The target was an iron chaperone from Faecalicoccus pleomorphus, possibly a single domain of it.

Target sequence: MDSNKKKPNTIQEYIDSQEPIKREYLYQIKTILQEVLKDAQKRISWGMPTFCKDRNIIHFAATKTHIGLYPGPKAIEIFEKICF

Starting nanobody, numbered sequentially along the chain: EVQLVESGGGLVQPGGSLRLSCAASGRTFSISNMAWFRQAPGQEREFVAGINVPIGITLYADSVRGRFTNSRDNSKNTLYLQMNSLRAEDTAVYYCAAVLGSGLYIVIGPDGFDYWGQGTLVTVSS

Computed backbone of the complex, before any changes:
Amino acid sequence: MDSNKKKPNTIQEYIDSQEPIKREYLYQIKTILQEVLKDAQKRISWGMPTFCKDRNIIHFAATKTHIGLYPGPKAIEIFEKICF
Amino acid sequence: EVQLVESGGGLVQPGGSLRLSCAASGRTFSISNMAWFRQAPGQEREFVAGINVPIGITLYADSVRGRFTNSRDNSKNTLYLQMNSLRAEDTAVYYCAAVLGSGLYIVIGPDGFDYWGQGTLVTVSS
């Protein structure tokens, strides 16, 4: 019998794996991102909840004291090209 | 250095409303997060609502979501907490908190804040 817990495959599975006190805040961030990035693909990338629309990639994750938002490398590259 | 001054607390009946203000002064352009916490006698400080200041994203504790609204007036460097449908369990000293920095995060833990106001008392009683 496999005793190892599998990594979360969906944003909902990620949130459910977090400490209860953090779940309510993660749900709020998920809802905000769904409104800002309508029709974005939702997945887990590098262990983090991820929204991807066109070339814009945004991750979010909980830490001990805060909820972070992380733009991915491609979003950074796109902004650099636009600004030059 | 940041200084925070809360105001707007008072006595209100259940179902009533209050608006709290937190005026920030000093190095306010460097503030990354502001939040409201509350503390009832014998309890630890409880997160109420927090905002990432540059981007305006706000998070709420479930106990207040739908009843309390966090907002900020950038021209006055003031954070507001509109409290509606107040209940006896909302009775507490309400504290404003702030932290300097940059980045895209919302601080939810009290240990993540460096600056605190002195608090304003809200009493919900019939």
């Amino acid at each position: 019998m496999d005793s190892n817990k599998k990594k979360p495959n969906t944003i909902q599975e990620y949130i459910d794996s977090q400490e209860p006190i953090k779940r309510e805040y993660l749900y709020q961030i998920k809802t905000i991102l769904q409104e800002v990035l309508k029709d974005a693909q939702k997945r887990i990338s590098w262990g983090m909840p991820t929204f991807c629309k066109d070339r814009n990639i945004i991750h979010f994750a909980a830490t001990k004291t805060h909820i972070g938002l992380y733009p991915g490398p491609k979003a950074i590259e796109i902004f650099e090209k636009i600004c030059f | 250095e940041v200084q925070l001054v809360e105001s707007g607390g008072g006595l209100v009946q259940p179902g009533g409303s209050l608006r709290l203000s937190c005026a920030a002064s000093g190095r306010t352009f460097s503030i990354s997060n502001m939040a409201w916490f509350r503390q009832a006698p014998g309890q630890e400080r409880e997160f109420v609502a927090g905002i990432n200041v540059p981007i305006g994203i706000t998070l709420y504790a479930d106990s207040v979501r739908g009843r309390f609204t966090n907002s900020r007036d950038n021209s006055k460097n003031t954070l507001y907490l509109q409290m509606n449908s107040l209940r006896a369990e909302d009775t507490a000293v309400y504290y404003c908190a702030a932290v300097l920095g940059s980045g895209l995060y919302i601080v939810i833990g009290p240990d993540g804040f460096d600056y605190w106001g002195q608090g304003t008392l809200v009493t919900v009683s019939s």

All structures and binding outcomes here were predicted by computer, not measured.

Round 1 swapped I to M at position 55 in the binder's CDR2, where isoleucine only grazed the target's L69. Introducing methionine brought no real shift in predicted binding. M55 lay against the target's L69, P71 and F79, and the binder's I106 also reached L69. Why the extra contact brought no benefit was unclear, and the starting design remained the baseline.

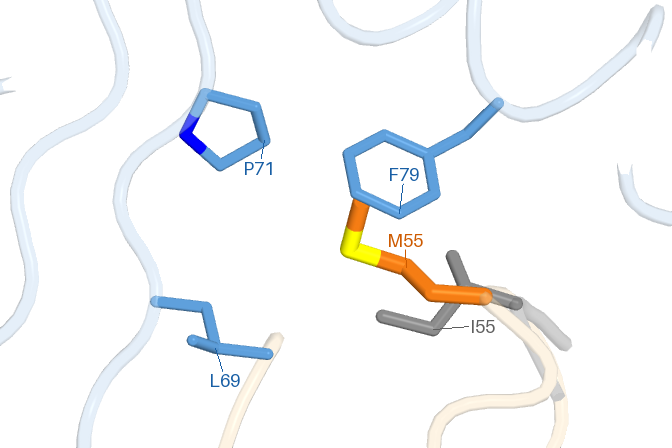
I to M at position 55 near the target's L69, P71 and F79, with the old binder laid onto the new pose, the old side chain gray, the new one orange and target residues blue. These views use one predicted model apiece and draw its polar contacts as dashes; the discussion ignores those that don't recur across predictions.

Round 2 changed I to D at position 57, a CDR2 residue resting on the target's I32. What happened to predicted binding was that it went down, so isoleucine stayed. The complex could not be modelled reliably. Burying a charged carboxylate against a hydrophobic helix residue means stripping away its water, a likely cost here.

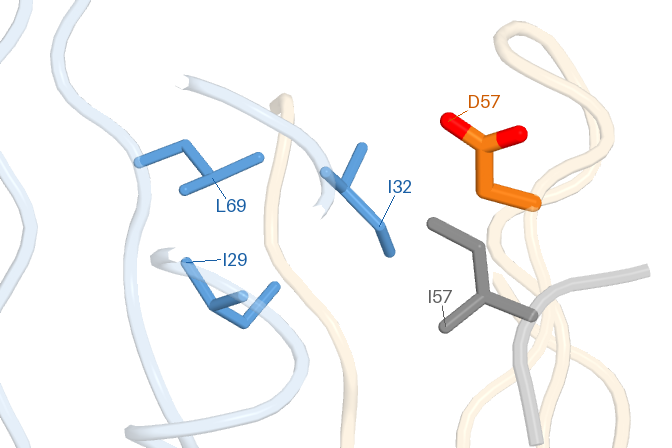
I to D at position 57, with the target's I29, I32 and L69.

Round 3 looked at V to A at position 107 in CDR3, where valine brushed the target's T65 and H66. The predicted call was no effect on binding. Alanine made the same faint contacts, suggesting that valine's extra carbons contributed little. The baseline stood.

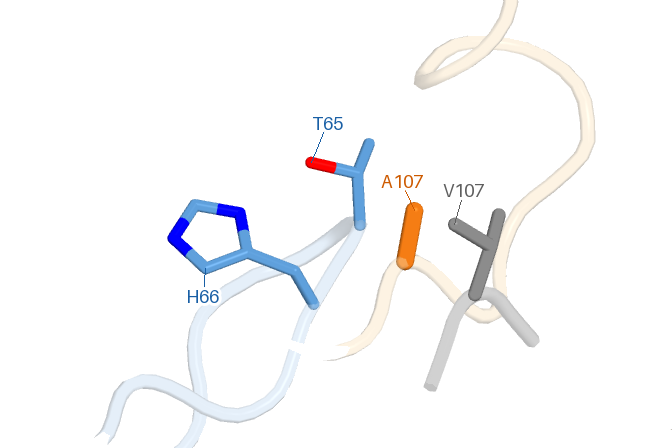
V to A at position 107, with the target's T65 and H66.

Round 4 swapped Y to Q at position 105, where the CDR3 tyrosine leaned on the target's H66. Introducing glutamine left predicted binding about level, and the swap was not kept. Q105 still met H66, so that contact apparently did not require an aromatic ring.

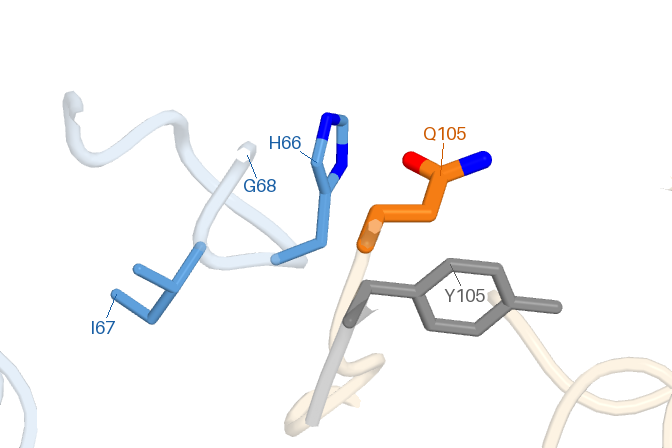
Y to Q at position 105, with the target's H66, I67 and G68.

Round 5 changed L to W at position 104 in CDR3. Leucine sat against the target's L69 and P71 and shared a backbone hydrogen bond with L69. With tryptophan, predicted binding went up. W104 preserved those interactions and extended to the target's I58, I76 and F79. Its broad ring system probably filled a hydrophobic site between strand and helix that leucine only partly covered. This design became the baseline.

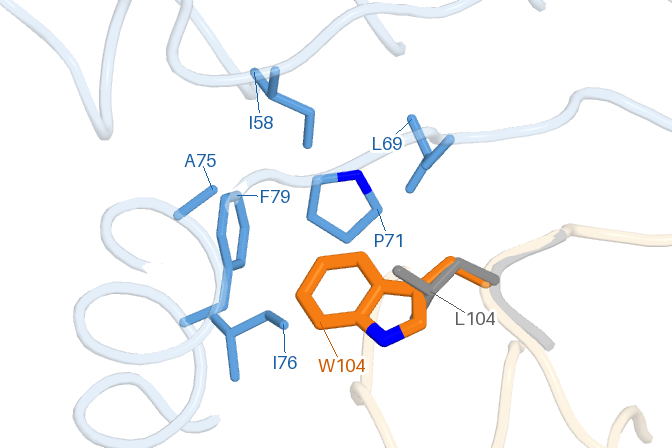
L to W at position 104, with the old binder laid onto the new pose and the target's I58, L69, P71, A75, I76 and F79.

Round 6 looked at D to R at position 111, a CDR3 residue with no lasting target contact. The prediction was essentially unchanged binding. Arginine found no steady partner either, which probably explains why reversing the charge mattered so little. D111 was retained.

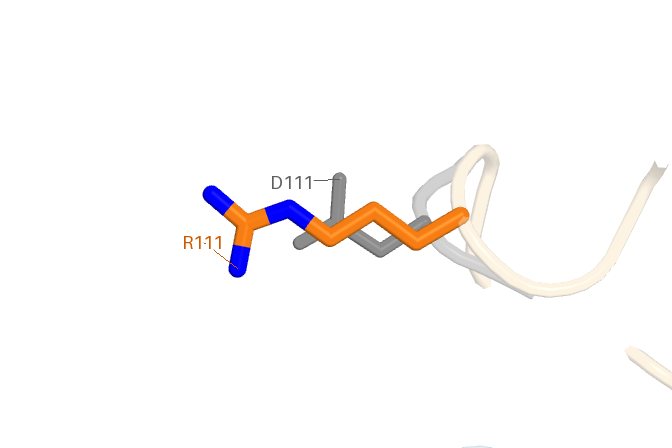
D to R at position 111, with no target residue near enough to be drawn.

Round 7 swapped W to E at position 104, where tryptophan covered the target's I58, L69, P71, I76 and F79. Introducing glutamate produced a steep decline in predicted binding, and no trustworthy arrangement of the complex emerged. The swap likely did double damage, removing a large nonpolar surface and putting a charge among hydrophobic residues. W104 stayed.

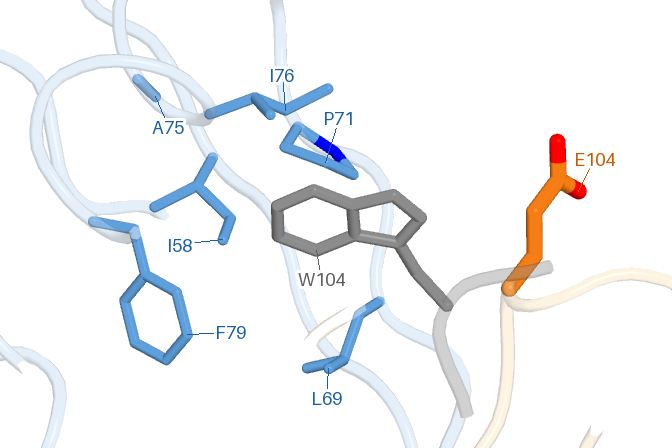
W to E at position 104, with the target's I58, L69, P71, A75, I76 and F79.

Round 8 changed V to Y at position 107, where valine lightly touched the target's T65 and H66. Predicted binding fell, and the swap was dropped. Y107 settled against H66 and the binder's Y105 reached the target's G68, but the binder's I108 and G109 lost their backbone hydrogen bonds to T65. Since alanine had been tolerated, the likely trouble was bulk: making room for the ring may have pulled the neighbouring backbone out of alignment.

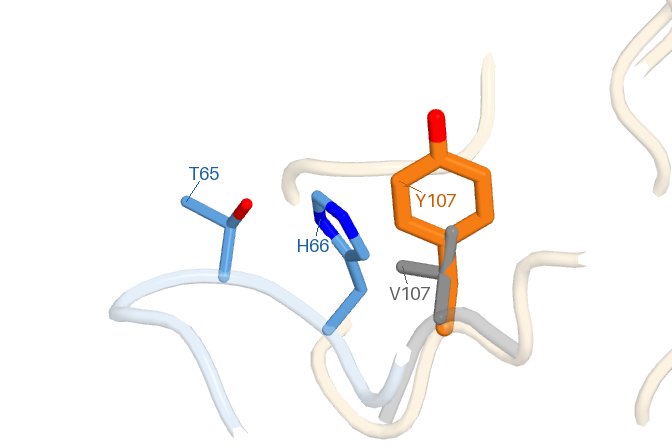
V to Y at position 107, with the target's T65 and H66.

Round 9 looked at Y to N at position 105, again replacing the ring beside the target's H66. The predicted call was little change in binding. Asparagine held the H66 contact as glutamine had, further suggesting that this position accepted smaller polar side chains. The baseline kept Y105.

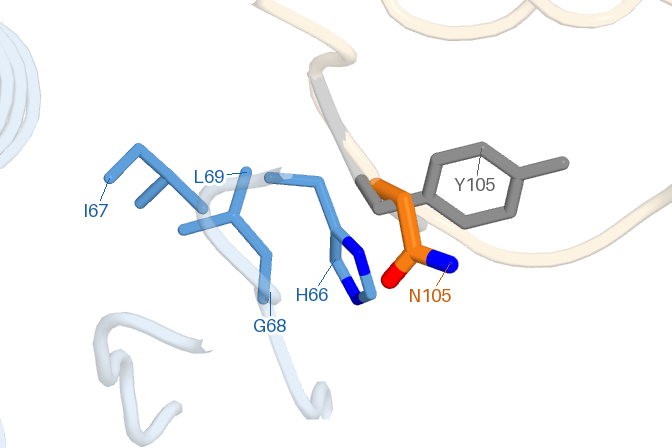
Y to N at position 105, with the target's H66, I67, G68 and L69.

Round 10 swapped I to L at position 57, which in the current baseline touched the target's I32 and F79. Introducing leucine gave an improvement in predicted binding. L57 kept I32 and traded F79 for the target's F84. In CDR3, V107 now pressed on the target's H66 and I108 on its I67. Leucine is as large as isoleucine but branches farther from the backbone, so it plausibly fitted better while keeping the hydrophobic character that aspartate lacked. It joined W104 in the new baseline.

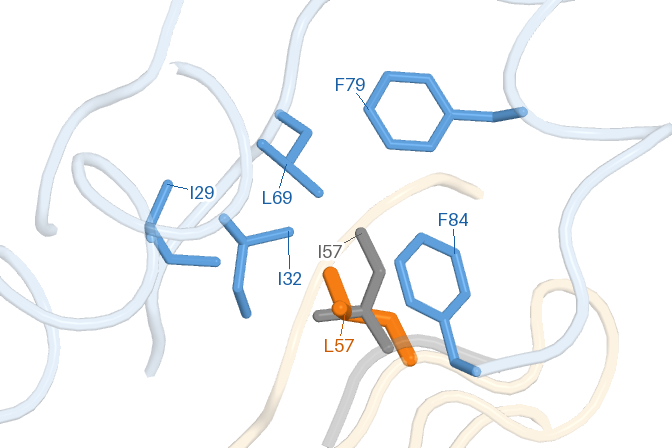
I to L at position 57, with the target's I29, I32, L69, F79 and F84.

Round 11 changed I to P at position 55, where isoleucine now rested on the target's F84. What predicted binding did was drop. P55 contacted the target's F79 instead, and the binder's I106 reached the target's I29. However, the binder's I108 lost its contact with I67, and both it and G109 lost their backbone bonds to the target's T65. Unlike the flexible methionine tolerated earlier, proline restricts the backbone, and it may have reshaped CDR2 enough to disturb CDR3. I55 stayed.

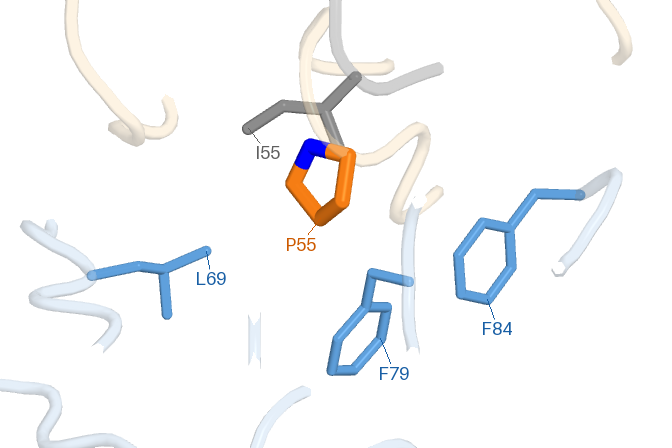
I to P at position 55, with the target's L69, F79 and F84.

Round 12 looked at two CDR2 swaps together, T to R at position 58 and L to F at position 59. Threonine skimmed the target's I32, while leucine nestled against its Y25, Q28 and I29. The predicted call was sharply reduced binding, and neither swap was kept. R58 only grazed Q28 and I32, and F59 lost Y25. In CDR3, I106 picked up the target's Y25 and I108 its T65 and H66, but V107 left H66 and G109 lost its backbone bond to T65. The larger side chains may have shifted the binder on the helix, though neither could be blamed individually.

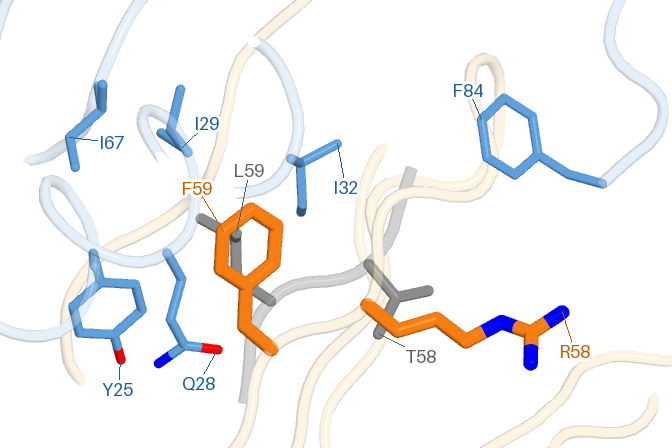
L to F at position 59 and T to R at position 58, with the target's Y25, Q28, I29, I32, I67 and F84.

Round 13 combined V to D at position 99 with G to D at position 109, both in CDR3. Valine had no steady target contact, and glycine formed a backbone hydrogen bond with the target's T65. Introducing the pair raised predicted binding. D99 remained out of steady contact, while D109 kept the bond and also packed against T65. That added contact may have helped, but so might an indirect effect of D99 on the loop's shape, and neither swap was tested alone. Both entered the baseline.

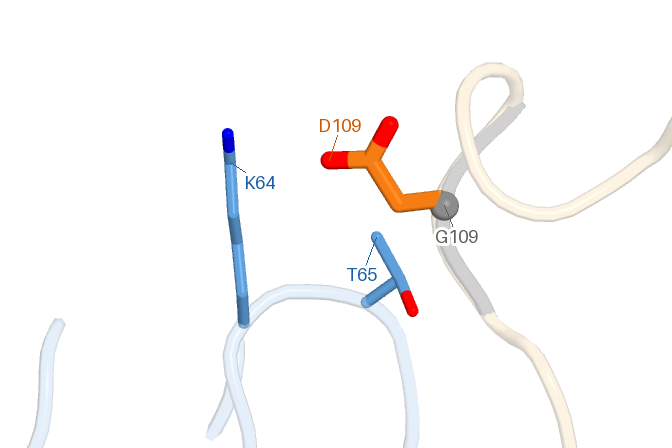
G to D at position 109, with the target's K64 and T65.

Round 14 paired G to L at position 56 in CDR2 with V to T at position 107 in CDR3. Glycine just reached the target's F84, and valine lay against its H66. Predicted binding went down, so the baseline stood. L56 made no lasting contact, and T107 only brushed T65 and H66. The binder's L57 gained the target's L69, but I55 slipped off F84. Losing glycine's flexibility could have altered CDR2, or threonine could have loosened the H66 contact; the round could not separate these possibilities.

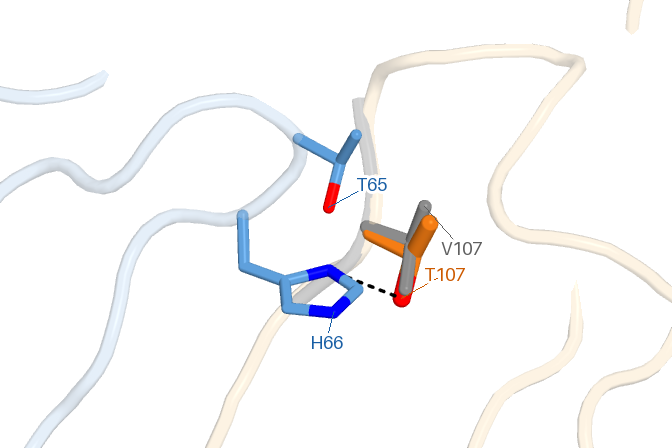
V to T at position 107, with the target's T65 and H66.

Round 15 looked at W to G at position 104, removing the side chain that spanned the target's I58, L69, P71, I76 and F79. The prediction was far weaker binding, with no dependable model of the complex. Glycine brings no charge and can still make backbone hydrogen bonds, so the loss pointed to the nonpolar side chain itself, perhaps compounded by a floppier loop. W104 was retained.

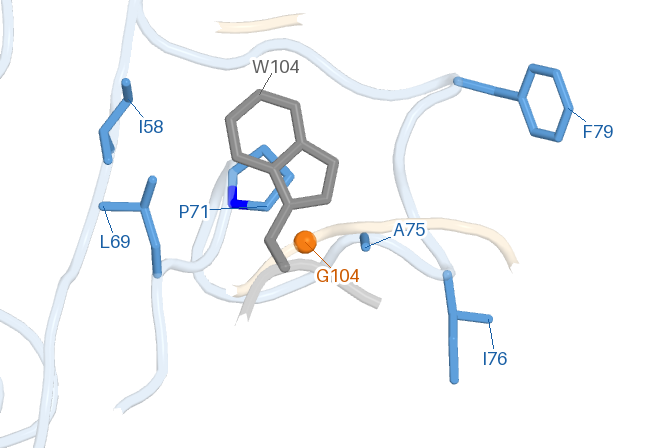
W to G at position 104, with the target's I58, L69, P71, A75, I76 and F79.

Round 16 swapped N to L at position 52, a CDR2 residue without steady target contact. Introducing leucine led to a decline in predicted binding, and the swap was discarded. L52 barely reached the target's L69, while the binder's L57 lost F84, and its I108 lost both the I67 contact and the backbone bond to T65. Asparagine may have been supporting the shape of the loops from within the binder.

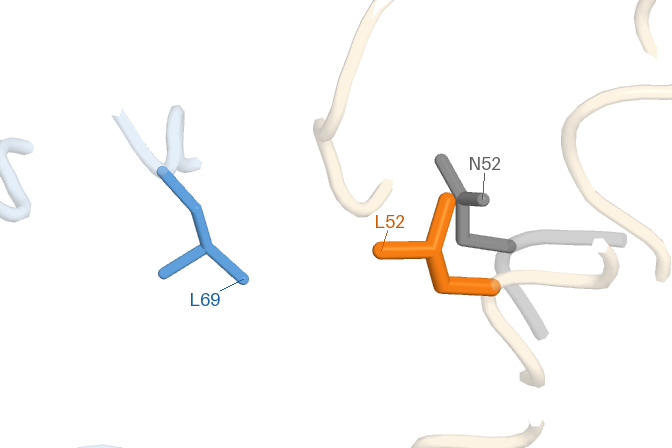
N to L at position 52, with the target's L69.

The best design overall was the baseline from round 13, carrying I to L at position 57, V to D at position 99, L to W at position 104 and G to D at position 109. Its interface was modelled with confidence, and it was predicted to bind far better than the starting nanobody.

Final sequence: EVQLVESGGGLVQPGGSLRLSCAASGRTFSISNMAWFRQAPGQEREFVAGINVPIGLTLYADSVRGRFTNSRDNSKNTLYLQMNSLRAEDTAVYYCAADLGSGWYIVIDPDGFDYWGQGTLVTVSS

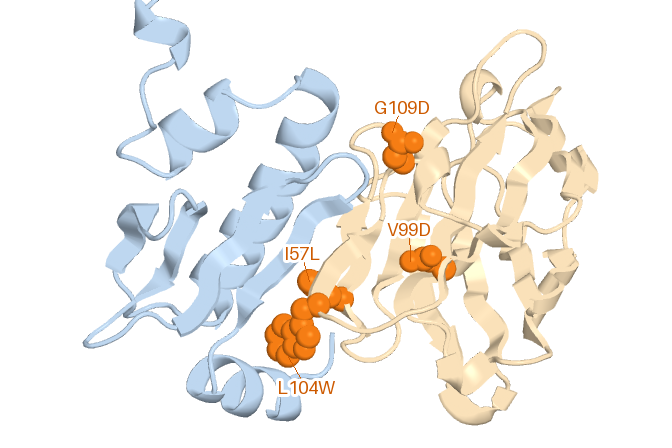
The whole final complex, with the target pale blue, the binder pale orange and side chains that differ from the start as orange spheres.

Against this target, the predictions favored a large aromatic side chain at binder position 104, covering the target's I58, L69, P71, I76 and F79. They also favored hydrophobic CDR2 residues: leucine at 57 against the target's I32 and F84, isoleucine at 55 against F84, and the original leucine at 59 against Y25, Q28 and I29. The binder's framework residues F47, Y60, D62 and R65 contacted the target's helix at E24, Y25 and Q28, but were never varied.

The favored designs also kept CDR3 aligned along the target's strand and adjoining loop, with backbone hydrogen bonds from binder position 104 to L69, 106 to I67, and 108 and 109 to T65. Every swap that broke a bond to T65 lowered predicted binding, even when new contacts appeared. Aspartates at 99 and 109 were favored as a pair, while 105 tolerated polar amides and 111 a charge reversal. The predictions argued against acidic residues at 57 or 104, glycine at 104, a bulky ring at 107, proline at 55 and leucine at 52, as well as the paired swaps tried at 58 and 59 and at 56 and 107.